# Substitutions in an antibody Fv against ribosomal protein uL18

The target was uL18, a protein of the large ribosomal subunit that associates with 5S rRNA. The site was a mostly helical surface with adjoining loops, rich in lysines and acidic residues. All structures and binding effects described here were predicted by computation, and none was measured.

Target sequence: MKSNDIKKKRRLRRKLSVRKEISGTPDKPRMTVTKSLKHIYAQIIDDEQGKTLAFASTLNKDVAEKVTPKTKKIEKSKLVGAAIAKAAIEKNIKKVAFDRNGYLYHGRIKALADAARENGLEF

Starting Fv: VH: QVQLVQSGAEVKKPGASVKVSCKAFGYNIEIGLLHWVRQAPGQGLEWVGWIMPAFGYTNYAQKFQGRVTMTRDTSISTAYMELSRLRSDDTAVYYCARNGTEGRSLGIWGQGTMVTVSS VL: DIQMTQSPSSVSASVGDRVTIACRASESISNKLNWYQQRPGKAPQLLIYAADNLESGVPSRFSGSGSGTDFTLTINSLQPEDFATYYCQQASPNALTFGGGTKLEIK

The two are predicted to dock like this:
Amino acid sequence: MKSNDIKKKRRLRRKLSVRKEISGTPDKPRMTVTKSLKHIYAQIIDDEQGKTLAFASTLNKDVAEKVTPKTKKIEKSKLVGAAIAKAAIEKNIKKVAFDRNGYLYHGRIKALADAARENGLEF
Amino acid sequence: QVQLVQSGAEVKKPGASVKVSCKAFGYNIEIGLLHWVRQAPGQGLEWVGWIMPAFGYTNYAQKFQGRVTMTRDTSISTAYMELSRLRSDDTAVYYCARNGTEGRSLGIWGQGTMVTVSS
Amino acid sequence: DIQMTQSPSSVSASVGDRVTIACRASESISNKLNWYQQRPGKAPQLLIYAADNLESGVPSRFSGSGSGTDFTLTINSLQPEDFATYYCQQASPNALTFGGGTKLEIK
């Protein structure tokens, strides 16, 4: 089994374990993150309706406009954190349950979460 | 070293406007909410509002709605608070302060800008 | 808006004393309460965040406690530099509210 395959399997196990303990409600929807080599995504989900309430990523226009070739991945993650906080506040979502989606809480994931908190999202 | 540096003291007449600046050093101003808080002489602290500098989104205390405008110019790492139709009871020190990661704590404060409104 | 009631408004104490300052919120704010110190002529400085967490660089003689509506700042073994005004602050999503302050004076 290749190293990448082992990492995918471990993350899936962590992802399923986290979902057992975290479920979004209309009053406290679930915020989850996904990352790839070049991009990071955040969404806020009402698990009762199966509906995405808010979304932000490095591909969104308002984030991409602020990124240059010199912008580091950590800084991009912070911009997505600010963007998901803005999207949440615009929809009167102030509290979320954070789902790290099987990722470890450090690096780009921590940077996104910290920026979301610094921009007013409670979790 | 992270710090916020504010513009100098202002003396204004009633009915005028004042625009206070807050320049960020040692960090990207686009990261996190920036709050404005004032303190009248001998009085406590009063929250005026915040700006989200990354996107220009604002939230003002109800008392200041219609009189305050918060803006920023991220190219020079600077935020602004403009208060219009000044009254003598707007005399205060105005602070900018950076939102932290926990409990909306304000860990980094500017030095304050004294605004005096007198006839 | 959430009202913050801080008591006492002033207290006189000596170096070495233990001082307790109270802060009460008009409704539950969980642990979302911060404490600040303000020396004369200076900007406020964060001491404690989220009720009981010491900000980096703050001496261990400072401590915070409480949750819900009732919160306490305690200063053990007062030092000369601790004579200042102390403010509590709650953060709601819509507005921040400060207590009225407690002036700590040397006896």

Numbering is sequential along each chain and follows no antibody scheme. Each variant was made from, and compared with, the best design up to that point, called the parent.

## The VH loops and the target's helices

The first variant had isoleucine in place of VH Met52, a CDR-H2 residue that lay against the target's Lys86 and Asn119. Owing to this substitution, the predicted complex weakened sharply. No reliable binding pose emerged, so there were no new contacts to inspect. Both residues are hydrophobic, but isoleucine branches near the backbone and probably could not follow the path of the longer, more flexible methionine.

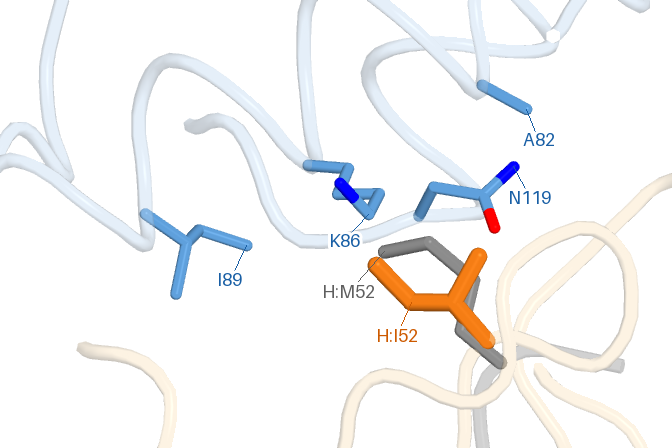
Isoleucine (orange) in place of VH Met52 (gray), with target Ala82, Lys86, Ile89 and Asn119 in blue. The close-ups each come from a single predicted structure, whose polar contacts are dashed; only those that persist from model to model count as bonds in the text.

Next came histidine in place of VH Leu33, in CDR-H1. The leucine made a backbone-to-backbone hydrogen bond with target Glu118 and rested on target Asn119. This variant's predicted grip was far looser than the parent's, and the Fv could not be placed with confidence. A polar ring may have fitted poorly where the two backbones met.

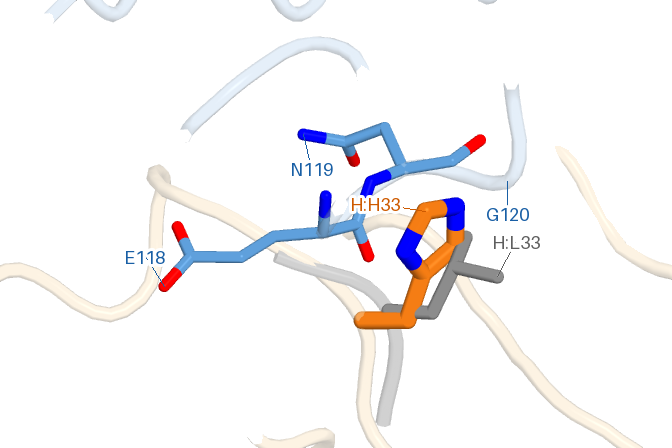
Histidine in place of VH Leu33, laid onto the parent's pose beside target Glu118, Asn119 and Gly120.

Phenylalanine in place of VH Leu33 put a larger hydrophobic group at the same contact with target Glu118 and Asn119. Carrying it, the Fv was predicted to bind much less readily, with no convincing pose. Hydrophobicity alone was apparently not enough, and the rigid ring may have held the backbones apart.

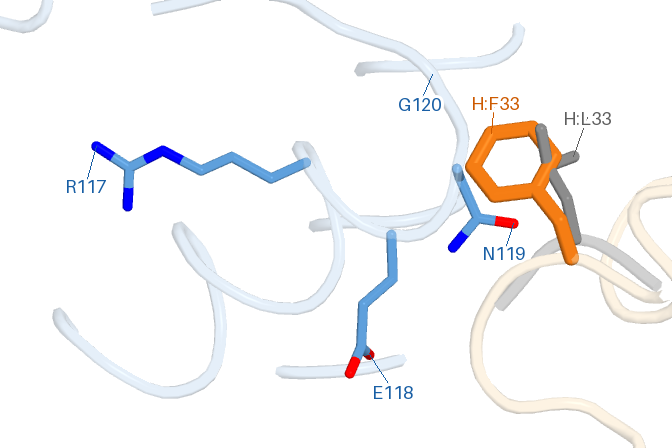
Phenylalanine in place of VH Leu33, overlaid on the parent's pose with target Arg117, Glu118, Asn119 and Gly120.

In CDR-H3, aspartate was tried in place of VH Thr101, which touched the target's Asp114 and Glu118. When it was introduced, the modelled complex was far weaker. Its geometry was too uncertain to assign contacts, but repulsion was the likely cause, since the substitution would have set a carboxylate beside an already acidic patch.

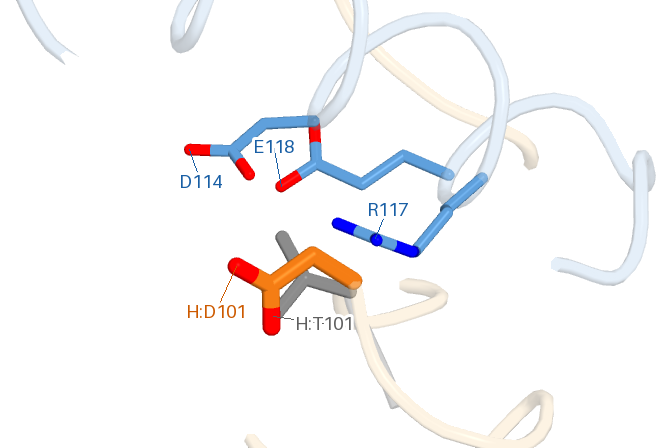
Aspartate in place of VH Thr101, near target Asp114, Arg117 and Glu118.

Glycine in place of VH Leu33 removed the side chain that lay on target Asn119, next to the backbone bond with target Glu118. As a result, the computed complex weakened greatly and had no dependable pose. Glycine can make the same backbone bond in principle, so lost packing or a floppier loop probably mattered. Taken with the ring substitutions, this suggested a need for leucine's particular size and shape.

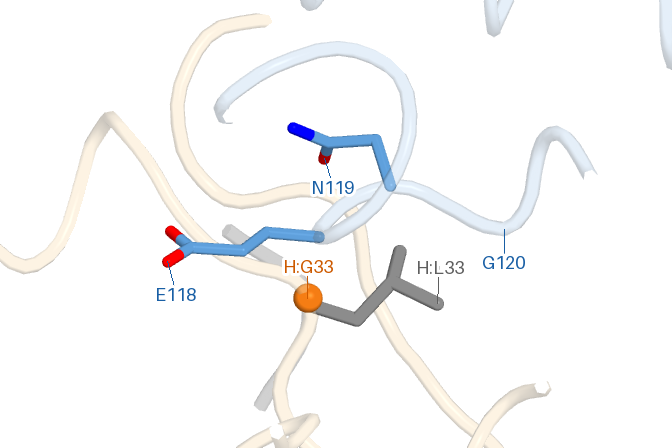
Glycine in place of VH Leu33, with target Glu118, Asn119 and Gly120.

Histidine then went in place of VH Phe55, whose ring sat in CDR-H2 among the target's Asp62, Lys66, Ala82, Ala83 and Lys86. The variant's modelled hold on the target was much looser, and its placement was uncertain. Alanine methyl groups and lysine stems offer a nonpolar surface, which the smaller, more polar imidazole probably covered poorly.

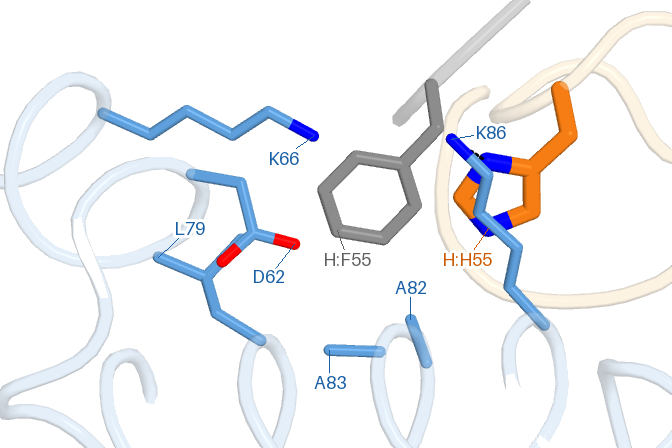
Histidine in place of VH Phe55, among target Asp62, Lys66, Leu79, Ala82, Ala83 and Lys86.

Another variant had lysine in place of VH Thr101, the neutral residue against target Asp114 and Glu118. With this substitution, the Fv was predicted to bind more readily, and it became the parent. The lysine kept both contacts and added a salt bridge to Asp114. That pairing apparently outweighed the nearby positive charge of target Lys110 and the loss of VH Arg104's packing against target Gly120. It also fitted the aspartate result, as an acidic patch should favor a basic partner.

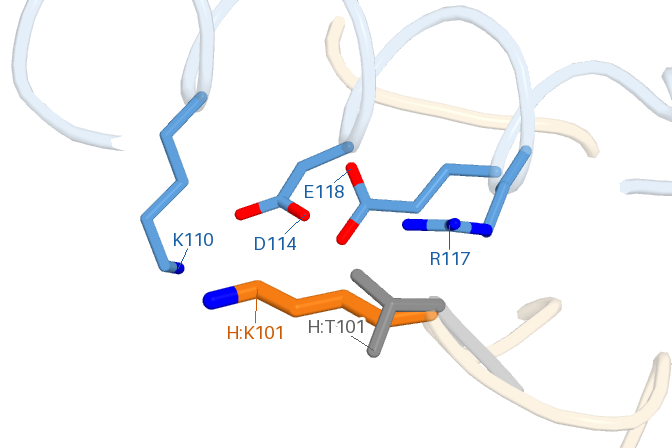
Lysine in place of VH Thr101, with target Lys110, Asp114, Arg117 and Glu118.

## CDR-L3, CDR-H2 and CDR-H1

In CDR-L3, valine was put in place of VL Pro93, which leaned on Lys94 in a target loop. Once valine was introduced, the predicted complex was tighter, and the substitution was carried forward with VH Lys101. Valine touched the same target lysine, while neighboring VL Asn94 gained packing against target Gly120 and a hydrogen bond to its backbone. Releasing proline's backbone constraint may have let the loop settle closer.

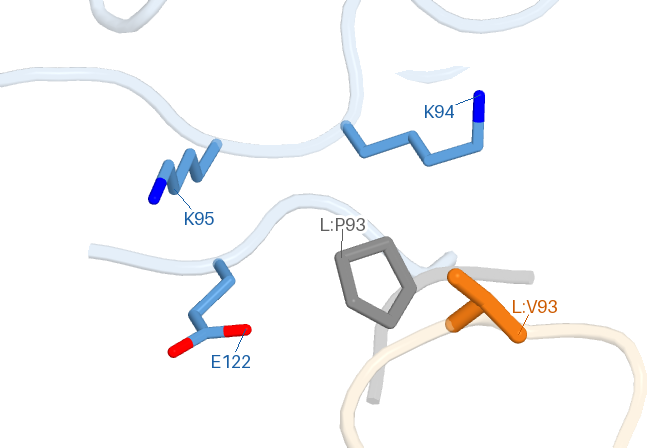
Valine in place of VL Pro93, near target Lys94, Lys95 and Glu122.

Tryptophan in place of VH Phe55 enlarged the ring lying among target Asp62, Lys66, Ala82, Ala83 and Lys86. With that change the modelled complex weakened, so phenylalanine stayed. Tryptophan reached the same residues, but the backbone hydrogen bond from VH Ile31 to target Asn119 disappeared, as did an unfavorable approach of VH Arg72 to target Lys66. The bulkier ring may have nudged VH out of position, costing more than the eased repulsion returned.

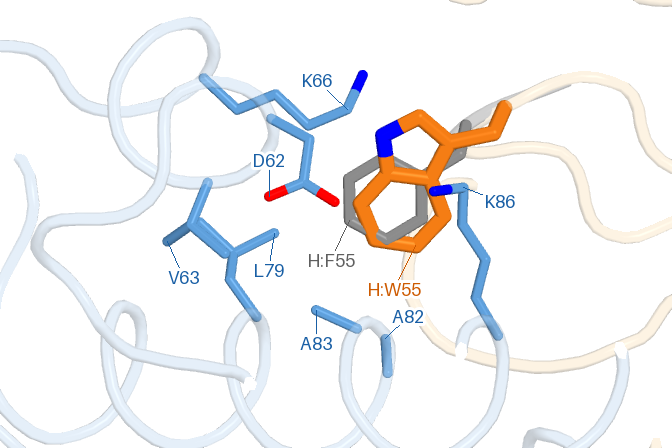
Tryptophan in place of VH Phe55, surrounded by target Asp62, Val63, Lys66, Leu79, Ala82, Ala83 and Lys86.

In CDR-H1, alanine went in place of VH Gly32, which only grazed the target's Glu118 and Asn119. The alanine variant's computed grip was tighter than before, making it the new parent. Alanine now packed against Glu118. Its methyl group probably filled a small gap, and it may also have steadied the backbone next to VH Leu33.

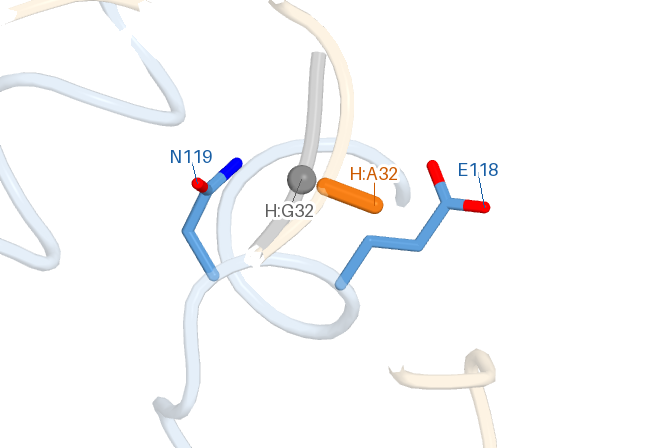
Alanine in place of VH Gly32, beside target Glu118 and Asn119.

Aspartate was next tried in place of VL Ser92, a CDR-L3 residue without any consistent target contact. So modified, the Fv was expected to bind about as before, and serine was retained. The aspartate formed a salt bridge with target Lys95 but also came near target Glu122, so attraction and repulsion plausibly cancelled.

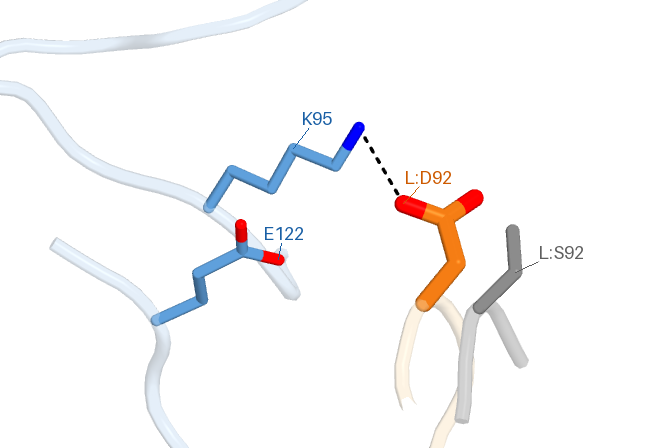
Aspartate in place of VL Ser92, with target Lys95 and Glu122.

## CDR-H3 and CDR-H2 along the helical face

Tryptophan in place of VH Lys101 replaced the side chain that lay along target Asp114 and Glu118, paired with the former and came near target Lys110. When it was introduced, the predicted complex was far weaker, and lysine was kept. The indole rested on target Arg117 and Glu118, but the salt bridge was gone, and VH Arg104 lost its hydrogen bond to the backbone of target Lys94. Aromatic bulk seemed a poor trade for charge pairing and may have displaced the loop.

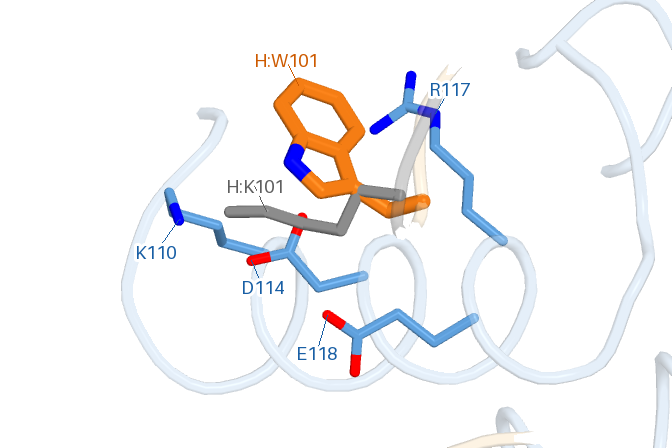
Tryptophan in place of VH Lys101, near target Lys110, Asp114, Arg117 and Glu118.

Glutamate in place of VH Phe55 brought a charge to where the ring had met target Asp62, Lys66, Ala82, Ala83 and Lys86. Owing to the glutamate, the computed complex weakened severely, leaving no trustworthy pose. Although the lysines might look like inviting partners, a carboxylate would probably have left the alanines uncovered and been repelled by Asp62.

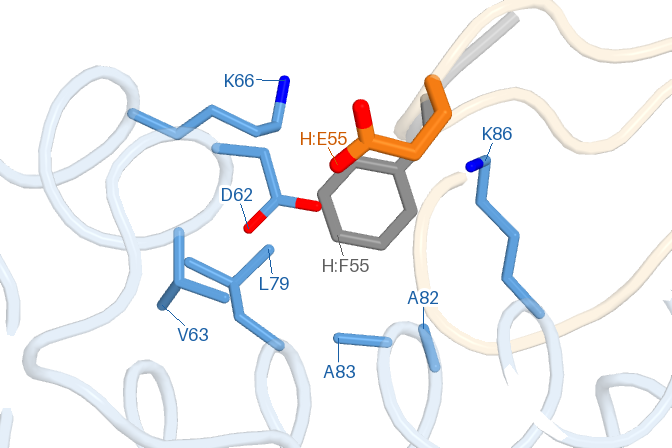
Glutamate in place of VH Phe55, laid onto the parent's pose among target residues including Asp62, Lys66, Ala82, Ala83 and Lys86.

Threonine was put in place of VH Gly100, a CDR-H3 residue that just brushed the target's Arg117 and Glu118. This variant's predicted grip was about the same as the parent's, so glycine remained. Threonine likewise hardly reached those residues, and although VH Lys101 gained contact with Arg117, that seemingly added little.

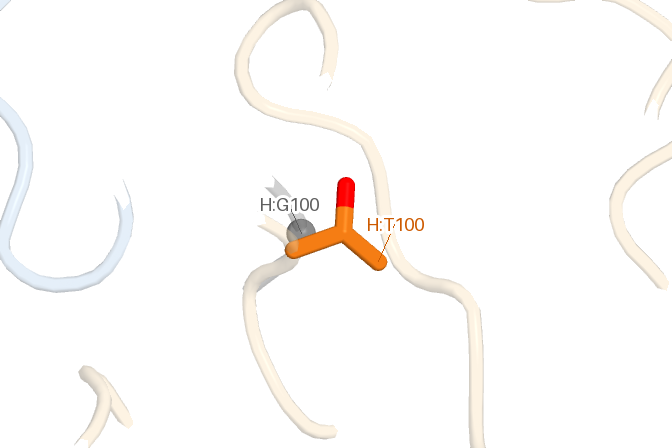
Threonine in place of VH Gly100, with no target residue close enough to be drawn.

## The interface as a whole

The best design carried lysine in place of VH Thr101, valine in place of VL Pro93 and alanine in place of VH Gly32. It ranked far above the start in predicted binding, with a confidently modelled interface.

Final Fv: VH: QVQLVQSGAEVKKPGASVKVSCKAFGYNIEIALLHWVRQAPGQGLEWVGWIMPAFGYTNYAQKFQGRVTMTRDTSISTAYMELSRLRSDDTAVYYCARNGKEGRSLGIWGQGTMVTVSS VL: DIQMTQSPSSVSASVGDRVTIACRASESISNKLNWYQQRPGKAPQLLIYAADNLESGVPSRFSGSGSGTDFTLTINSLQPEDFATYYCQQASVNALTFGGGTKLEIK

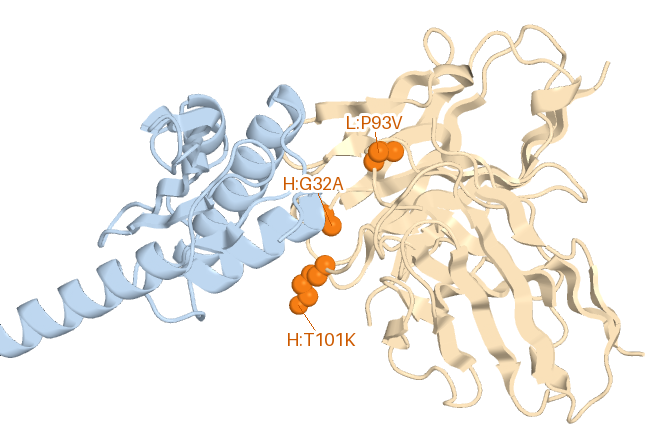
The whole final complex, with the target pale blue, the Fv pale orange and the side chains that differ from the start as orange spheres.

On the target's helices, the predictions favored closely fitted nonpolar side chains: phenylalanine at VH 55 over target Ala82 and Ala83, flexible methionine at VH 52, and leucine at VH 33 against target Asn119, with a small alanine beside it at VH 32. At the acidic patch of target Asp114 and Glu118, they favored a positively charged lysine at VH 101. Valine was preferred to proline at VL 93, though the CDR-L3 contacts did not persist in the final model, leaving the reason uncertain.

Modelled salt bridges also joined VH Glu30 to target Lys66, VH Arg98 to target Glu118, and both VH Arg104 and VL Lys32 to target Glu122, but no variant tested them. The substitutions at VL 92 and VH 100 made little difference. The predictions argued against isoleucine at VH 52, rings or glycine at VH 33, polar, acidic or larger replacements for VH Phe55, and an acid or bulky aromatic at VH 101.